# Reshaping a nanobody against ribosome-binding factor A

The target is ribosome-binding factor A from Clostridia, or possibly one domain of it. The site spans several strands, neighbouring helices and loops, and the stretch leading to the C-terminus.

Target sequence: MAVIESEFKKALSEVISEMKDPRISGMTSVTRIEISRDLSCAKAYISVYDDEKKKKSTFETLAHAEHFIKNEIGSKISIRRLPEIRFIPDYSIEYGSRINELLKKV

Starting nanobody: QVQLVETGGGLVQAGGSLRLSCVASGGNFILNAMGWFRQAPGKERDFVAGIFRNSGGTYYQDSVKGRFTISRDNAKNTVYLQMNSLKPEDTAVYYCKAVYVPPGNPTELNGVWGRGTLVTVSS

In silico complex, binder last:
Amino acid sequence: MAVIESEFKKALSEVISEMKDPRISGMTSVTRIEISRDLSCAKAYISVYDDEKKKKSTFETLAHAEHFIKNEIGSKISIRRLPEIRFIPDYSIEYGSRINELLKKV
Amino acid sequence: QVQLVETGGGLVQAGGSLRLSCVASGGNFILNAMGWFRQAPGKERDFVAGIFRNSGGTYYQDSVKGRFTISRDNAKNTVYLQMNSLKPEDTAVYYCKAVYVPPGNPTELNGVWGRGTLVTVSS
């Protein structure tokens, strides 16, 4: 699983960097991939360093483009089953030592 | 609905140790960060320690550095606070806090508090 998750992460990062959609923040990075054992689902943790409006548009655009992204990844890696991708915000880079602010905010 | 349950509080003598646990449950949610706050009588709730789910990065209030250690078990959705060299001024209700992404809404970030667990440190 660790090898497959690493390959998936690299492929996903590549696909996102090649997308020229202005609704996706240029400060978007893939921090972690978790793939289910049956390969049905991939949780993609995404860090977006931008204002709240741009973060929202980035995640919405990625979610709407899931099928395109999934197919692009399929052309880059060899995998028994191409999982559905769920894009999940990861705030660790943005907040860092200010984790108390994140924990209080919501 | 995500729920947090704290355990491990109690009465301990100064210099002693306690280990708090906080288990997150209640459906298909994805944790982003968890942490501990504490509230002494007549005081505001203060940050104690926090941990990010993915990076594992940990952060502590200055007054507890070197004495308290936060850790996690992502498979169990659990966070721990190991409290060593306890002092009477550590006496407080300790609250677990989690920040999570609910199912079906990847852009919404929610928070939830636990009910708290009392820690009393006698001199």

Numbering runs sequentially along each chain, without an antibody scheme, and residues belong to the nanobody unless marked as the target's. Nothing here was measured: the structures and the effects on binding are a prediction model's presumably reasonable guesses. Each step was compared with the current lead, initially the starting nanobody.

## 1. F52→N and G104→S

With F52→N in CDR2 and G104→S in CDR3, predicted affinity fell sharply. F52 had rested against target S92, G96 and I99, while G104 only grazed target R86. The variant could not be placed reliably, perhaps because asparagine cannot replace the ring's broad surface.

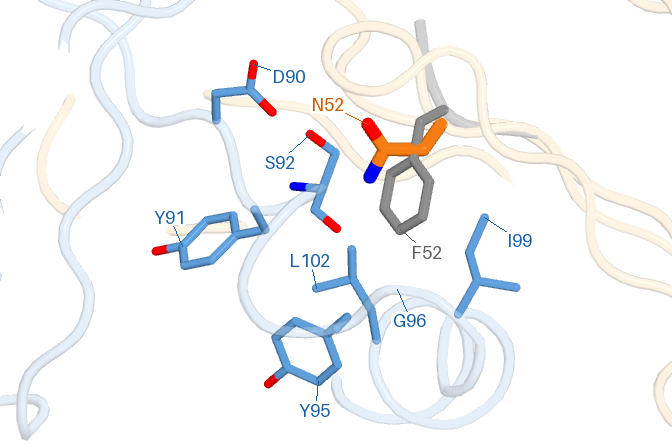
F52→N near target S92, G96 and I99, overlaid on the earlier pose, with the old side chain gray, the new one orange and the target blue. The close-ups each come from a single predicted structure, whose polar contacts are dashed; the text goes by what most predictions agree on, which may be fewer bonds.

## 2. Y59→F and T107→D

Predicted affinity dropped steeply after Y59→F in CDR2 and T107→D in CDR3. Y59 had lain along target G96, S97 and I99, and T107 against target K56 and F59. No dependable complex emerged; the lost hydroxyl or a charge beside the target's phenyl ring could be responsible.

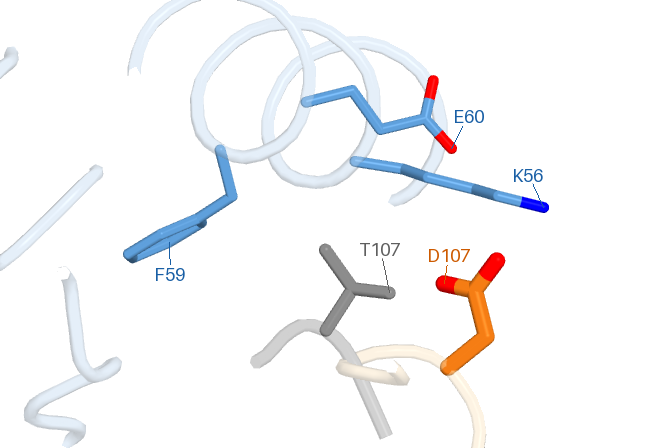
T107→D near target K56 and F59, overlaid on the earlier pose.

## 3. F52→Y and K97→R

F52→Y in CDR2 and K97→R in CDR3 raised predicted affinity, and this became the current lead. Tyrosine kept the old ring's contacts, reached target L102 and hydrogen-bonded to the backbone of target G96. Arginine, like lysine, touched target L103 and bonded to the backbone of target L103 and V106. Framework F47 lost touch with target L103. The tyrosine's additions are the likelier explanation, though neither substitution was tested alone.

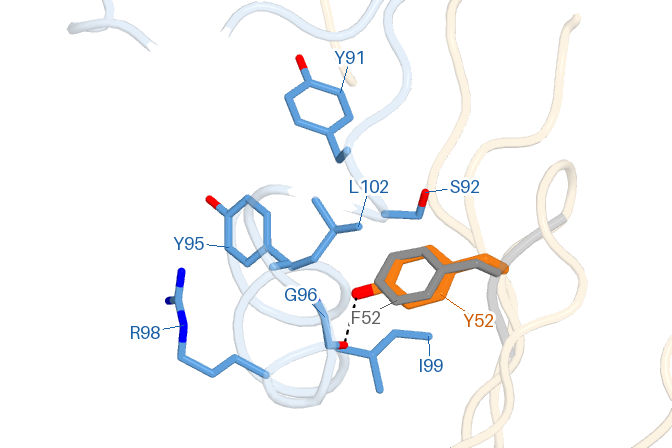
F52→Y beside target G96, I99 and L102.

## 4. R53→G, Y59→D and R97→Q

Combining R53→G and Y59→D in CDR2 with R97→Q in CDR3 sent predicted affinity far down. Glycine gave up a salt bridge to target E34, aspartate lost target G96, and glutamine dropped the bond to target V106. A33 and F47 also left target I99, so the damage was probably spread out.

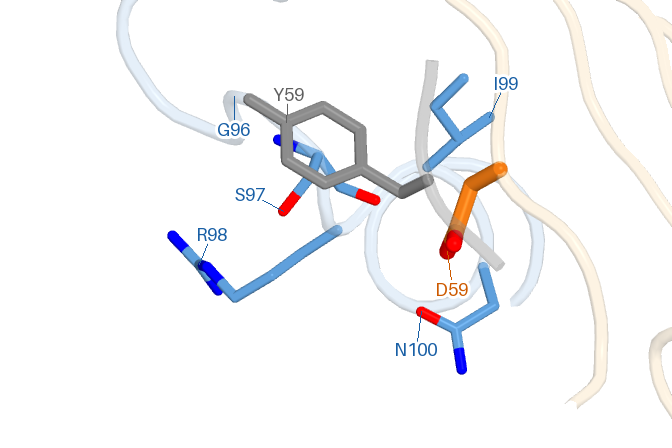
Y59→D beside target G96, S97 and I99.

## 5. N28→G and Y59→D

A large fall in predicted affinity followed N28→G in CDR1 and Y59→D in CDR2, and the binding mode became uncertain. N28 had merely brushed target R86. That makes Y59 the stronger suspect, since a small charged group is a poor cover for target G96 and I99.

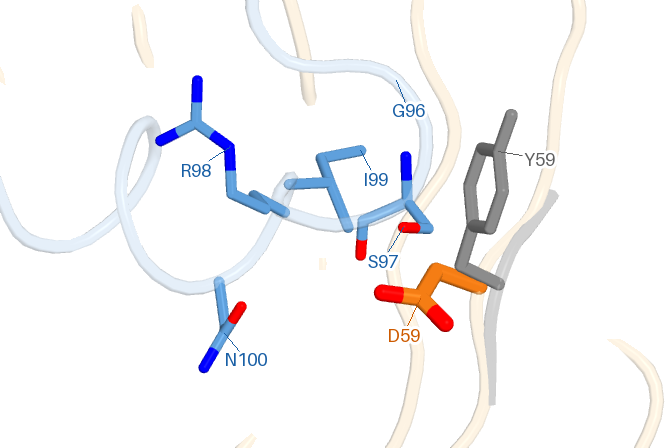
Y59→D near target G96, S97 and I99, overlaid on the earlier pose.

## 6. G50→Y and S55→R

Two CDR2 substitutions, G50→Y and S55→R, cut predicted affinity heavily. G50 had sat just within reach of target I99 and L103, and S55 of target S92. The model found no convincing fit, possibly for lack of room for the larger side chains.

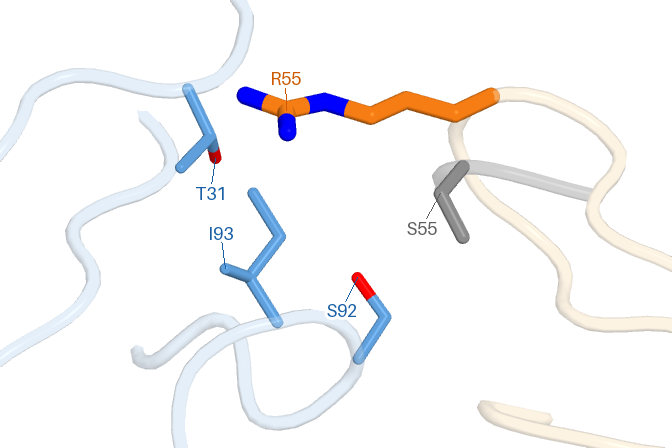
S55→R near target T31, S92 and I93.

## 7. R97→D and G104→R

Predicted affinity plunged with R97→D and G104→R, both in CDR3, leaving no trustworthy pose. Aspartate cannot donate the hydrogen bonds that R97 had made to the target's C-terminal backbone. The new arginine may also have been repelled by target R86.

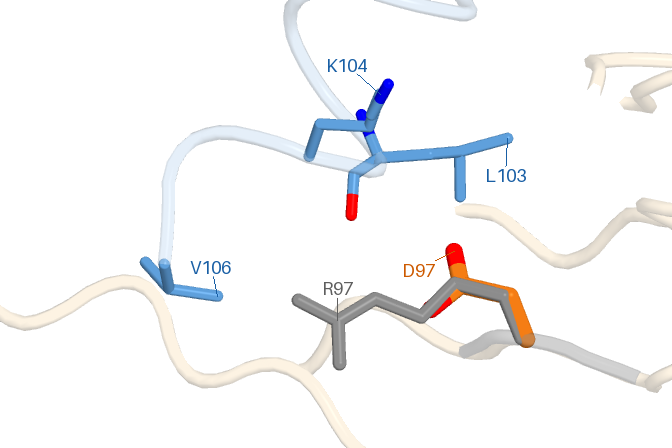
R97→D near target L103, K104 and V106, overlaid on the earlier pose.

## 8. G50→D, I51→L and R53→N

G50→D, I51→L and R53→N, all in CDR2, lowered predicted affinity greatly. The first two positions had skimmed target I99, and R53 had paired with target E34. The complex was too uncertain to read, but a charge beside hydrophobic target I99 and L103 is plausibly costly.

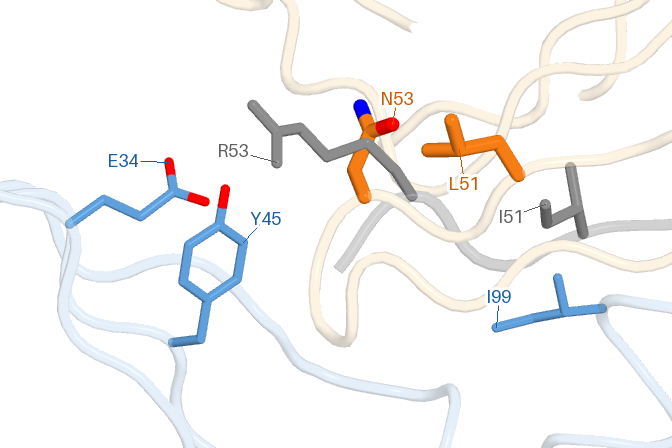
R53→N and I51→L with target E34, Y45 and I99.

## 9. N32→I, V99→I and G104→S

Predicted affinity rose with N32→I in CDR1 plus V99→I and G104→S in CDR3, and all three were carried forward. I32 kept the contact with target Y91, whose ring may prefer a hydrophobic neighbour. I99 held target L103 but lost target V106, and S104 made no lasting contact. Elsewhere, F47 regained target L103, and L109 traded target V106 for K105.

The credit cannot be divided. Still, S104 was tolerated here, which points to F52→N as the problem in step 1.

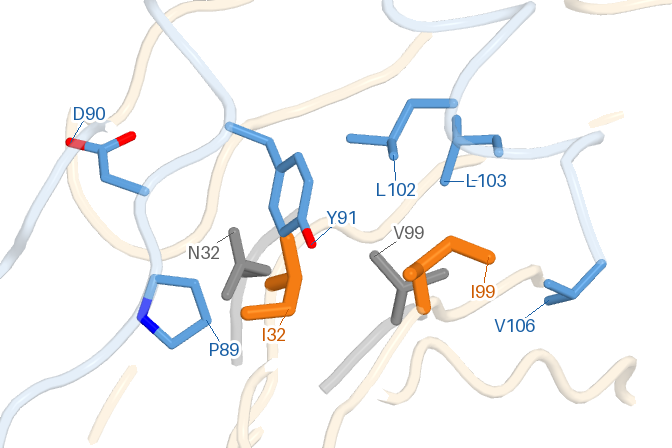
N32→I and V99→I with target Y91, L103 and V106.

## 10. Y52→R, N54→D and Y59→W

The CDR2 trio Y52→R, N54→D and Y59→W brought a steep fall in predicted affinity. R52 kept the bond to target G96 but covered less surface, losing target L102. D54 gained a salt bridge to target R32, yet its charge now faced target D90, formerly a hydrogen-bond partner. W59 exchanged target G96 and S97 for N100. The new salt bridge apparently could not offset the rest.

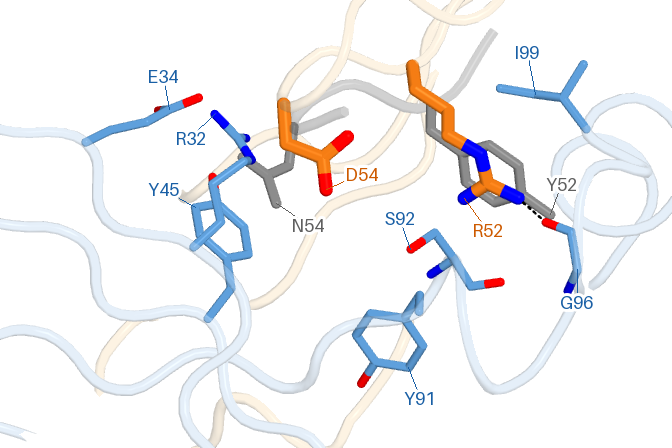
Y52→R and N54→D with target R32, Y45, G96 and I99.

## 11. P106→D and N110→K

In CDR3, P106→D and N110→K lowered predicted affinity. Proline had nestled against target F59 and P89, whereas aspartate only grazed target R86. Position 110 stayed marginal to target V106, so the lost nonpolar contacts are the likelier cause.

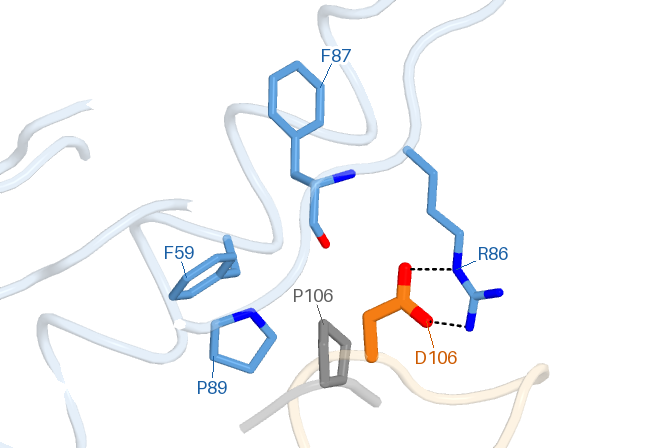
P106→D with target F59, R86 and P89.

## 12. G50→A and V101→F

Predicted affinity fell a long way with G50→A in CDR2 and V101→F in CDR3, and the pose became unreliable. G50 had hardly met target I99 and L103, and V101 had no consistent partner. The contacts do not explain this result, though crowding is possible.

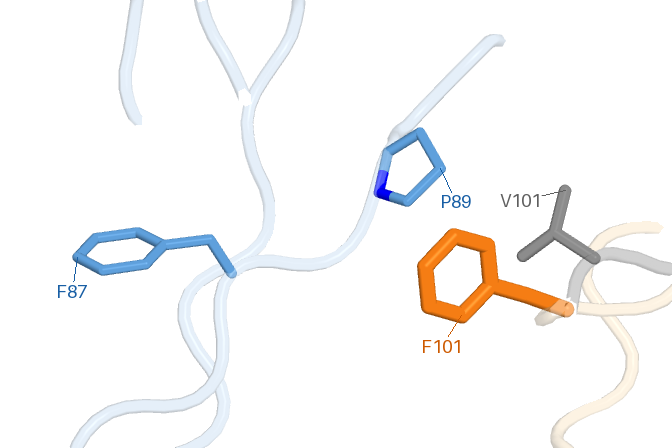
V101→F near target F87 and P89, overlaid on the earlier pose.

## 13. P106→A and T107→S

P106→A and T107→S in CDR3 caused a major drop in predicted affinity, with no clear binding mode. Both original residues had leaned on target F59. Trimming them removes nonpolar surface, and losing proline may also loosen the loop.

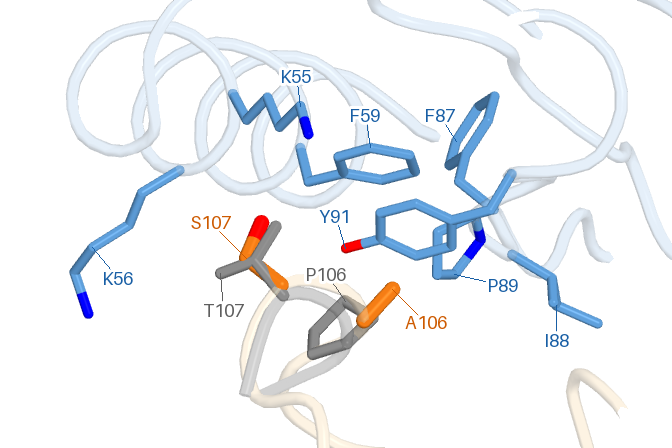
P106→A and T107→S near target K56, F59 and P89, overlaid on the earlier pose.

## 14. I32→V, Y52→H and L109→F

After I32→V in CDR1, Y52→H in CDR2 and L109→F in CDR3, predicted affinity was far lower. I32 and L109 had both touched target Y91, and histidine lacks the reach of Y52's hydroxyl. Without a credible complex, any of the three could be to blame.

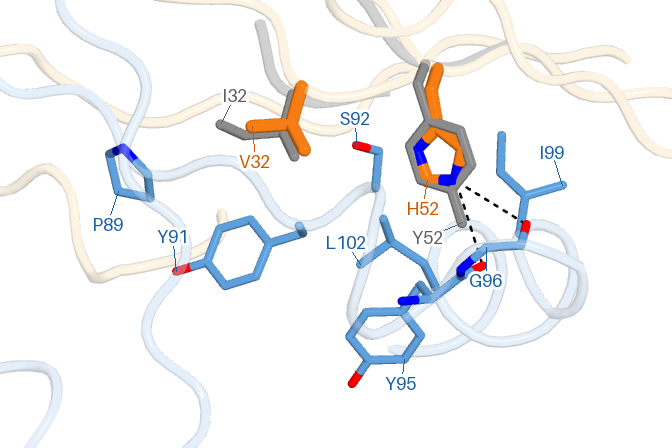
Y52→H and I32→V with target Y91, G96 and I99.

## 15. R97→K and L109→T

The CDR3 pair R97→K and L109→T reduced predicted affinity sharply. Lysine reproduced arginine's contacts, while threonine left target Y91 and K105 for V106. This suggests that leucine's longer hydrophobic side chain mattered, although a cost from lysine cannot be excluded.

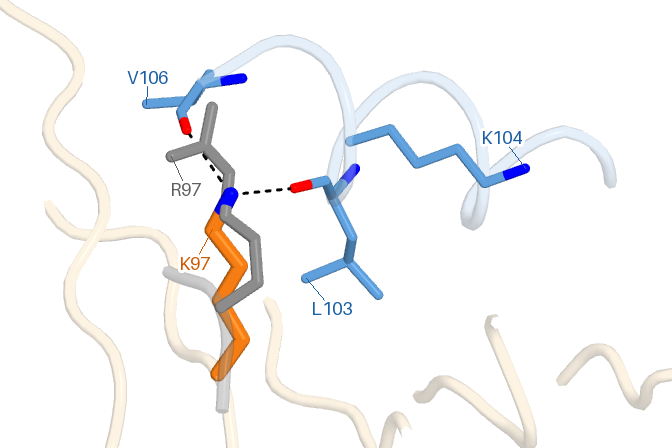
R97→K beside target L103, K104 and V106.

## 16. G50→M and L109→W

Predicted affinity tumbled with G50→M in CDR2 and L109→W in CDR3, and the model could not settle on a placement. Both add bulk, one near target I99 and L103, the other near target Y91 and K105. Either may have overfilled its space.

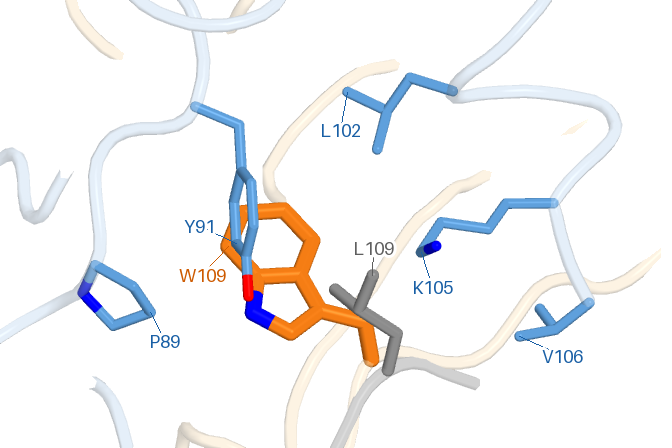
L109→W near target Y91, K105 and V106, overlaid on the earlier pose.

## 17. Y52→R and N54→D

Y52→R and N54→D in CDR2 drove predicted affinity steeply down, so the fall in step 10 did not require Y59→W. R52 again lost target L102. D54 lay near negatively charged target D90, this time without a salt bridge or contact with target R32 and Y45. Y59 also slipped off target G96 and S97.

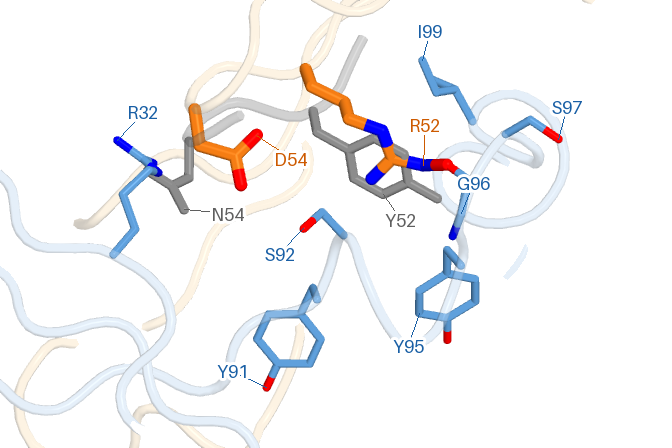
Y52→R and N54→D with target R32, S92, G96 and I99.

## 18. Y52→A, R97→E and P106→F

A severe fall in predicted affinity came with Y52→A in CDR2 plus R97→E and P106→F in CDR3. No pose was dependable. The substitutions removed the ring over target G96, the donor to the target's C-terminal backbone and the proline against target F59, any of which could have mattered.

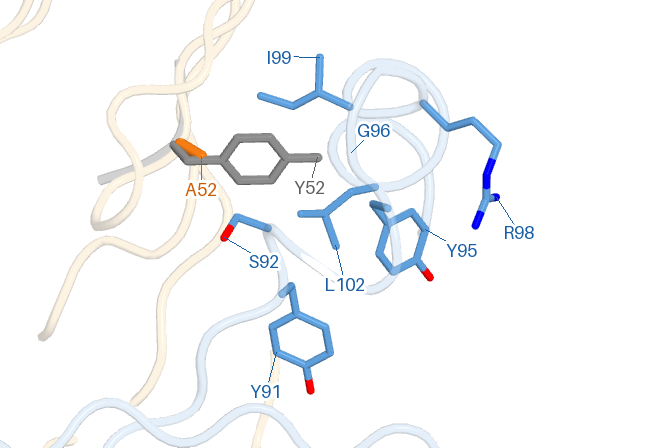
Y52→A near target G96, I99 and L102, overlaid on the earlier pose.

## 19. R53→W and V101→T

With R53→W in CDR2 and V101→T in CDR3, predicted affinity rose, giving a new lead. In the previous lead, R53 no longer paired with target E34 and instead sat near positively charged target K43. Neither new residue made a persistent contact, but Y52 gained target Y95. Relief of charge repulsion is a plausible, unproven reason.

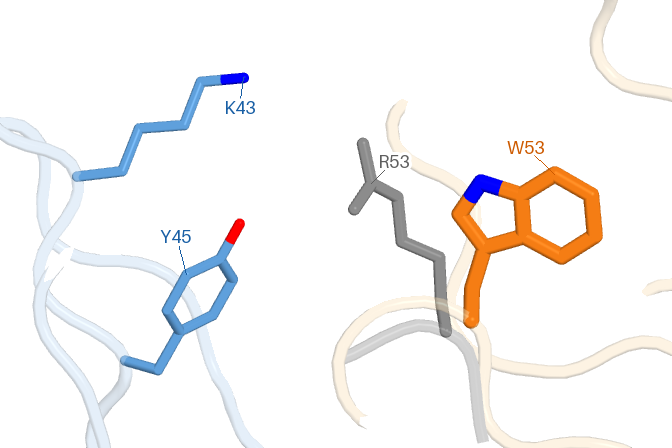
R53→W near target K43 and Y45.

## What this target wants

The best design came from step 19 and carried N32→I, F52→Y, R53→W, K97→R, V99→I, V101→T and G104→S. Its predicted affinity was far above the start's, with a confidently modelled interface.

Final nanobody: QVQLVETGGGLVQAGGSLRLSCVASGGNFILIAMGWFRQAPGKERDFVAGIYWNSGGTYYQDSVKGRFTISRDNAKNTVYLQMNSLKPEDTAVYYCRAIYTPPSNPTELNGVWGRGTLVTVSS

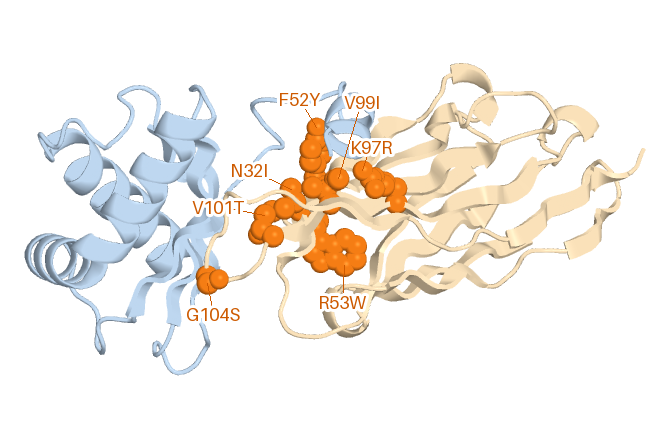
The final complex, with the target pale blue, the nanobody pale orange and the substituted side chains as orange spheres.

The predictions favor aromatic and hydrophobic cover for the target's C-terminal stretch. Y52 and Y59 lay over target G96 and I99, with Y52 adding a backbone hydrogen bond, while F37, F47 and I99 met target L103. Position 97 appears to need a long, positive donor for the backbone of target L103 and V106.

Around that core, they favor aliphatic I32 and L109 against target Y91, P106 and T107 against target F59, and neutral N54 by target R32 and Y45.

They disfavor acidic residues at 54, 59, 97, 106 and 107, anything larger than glycine at 50, and perhaps a positive charge at 53 when it faces target K43. Because substitutions always came in groups, these single-position preferences remain inferences.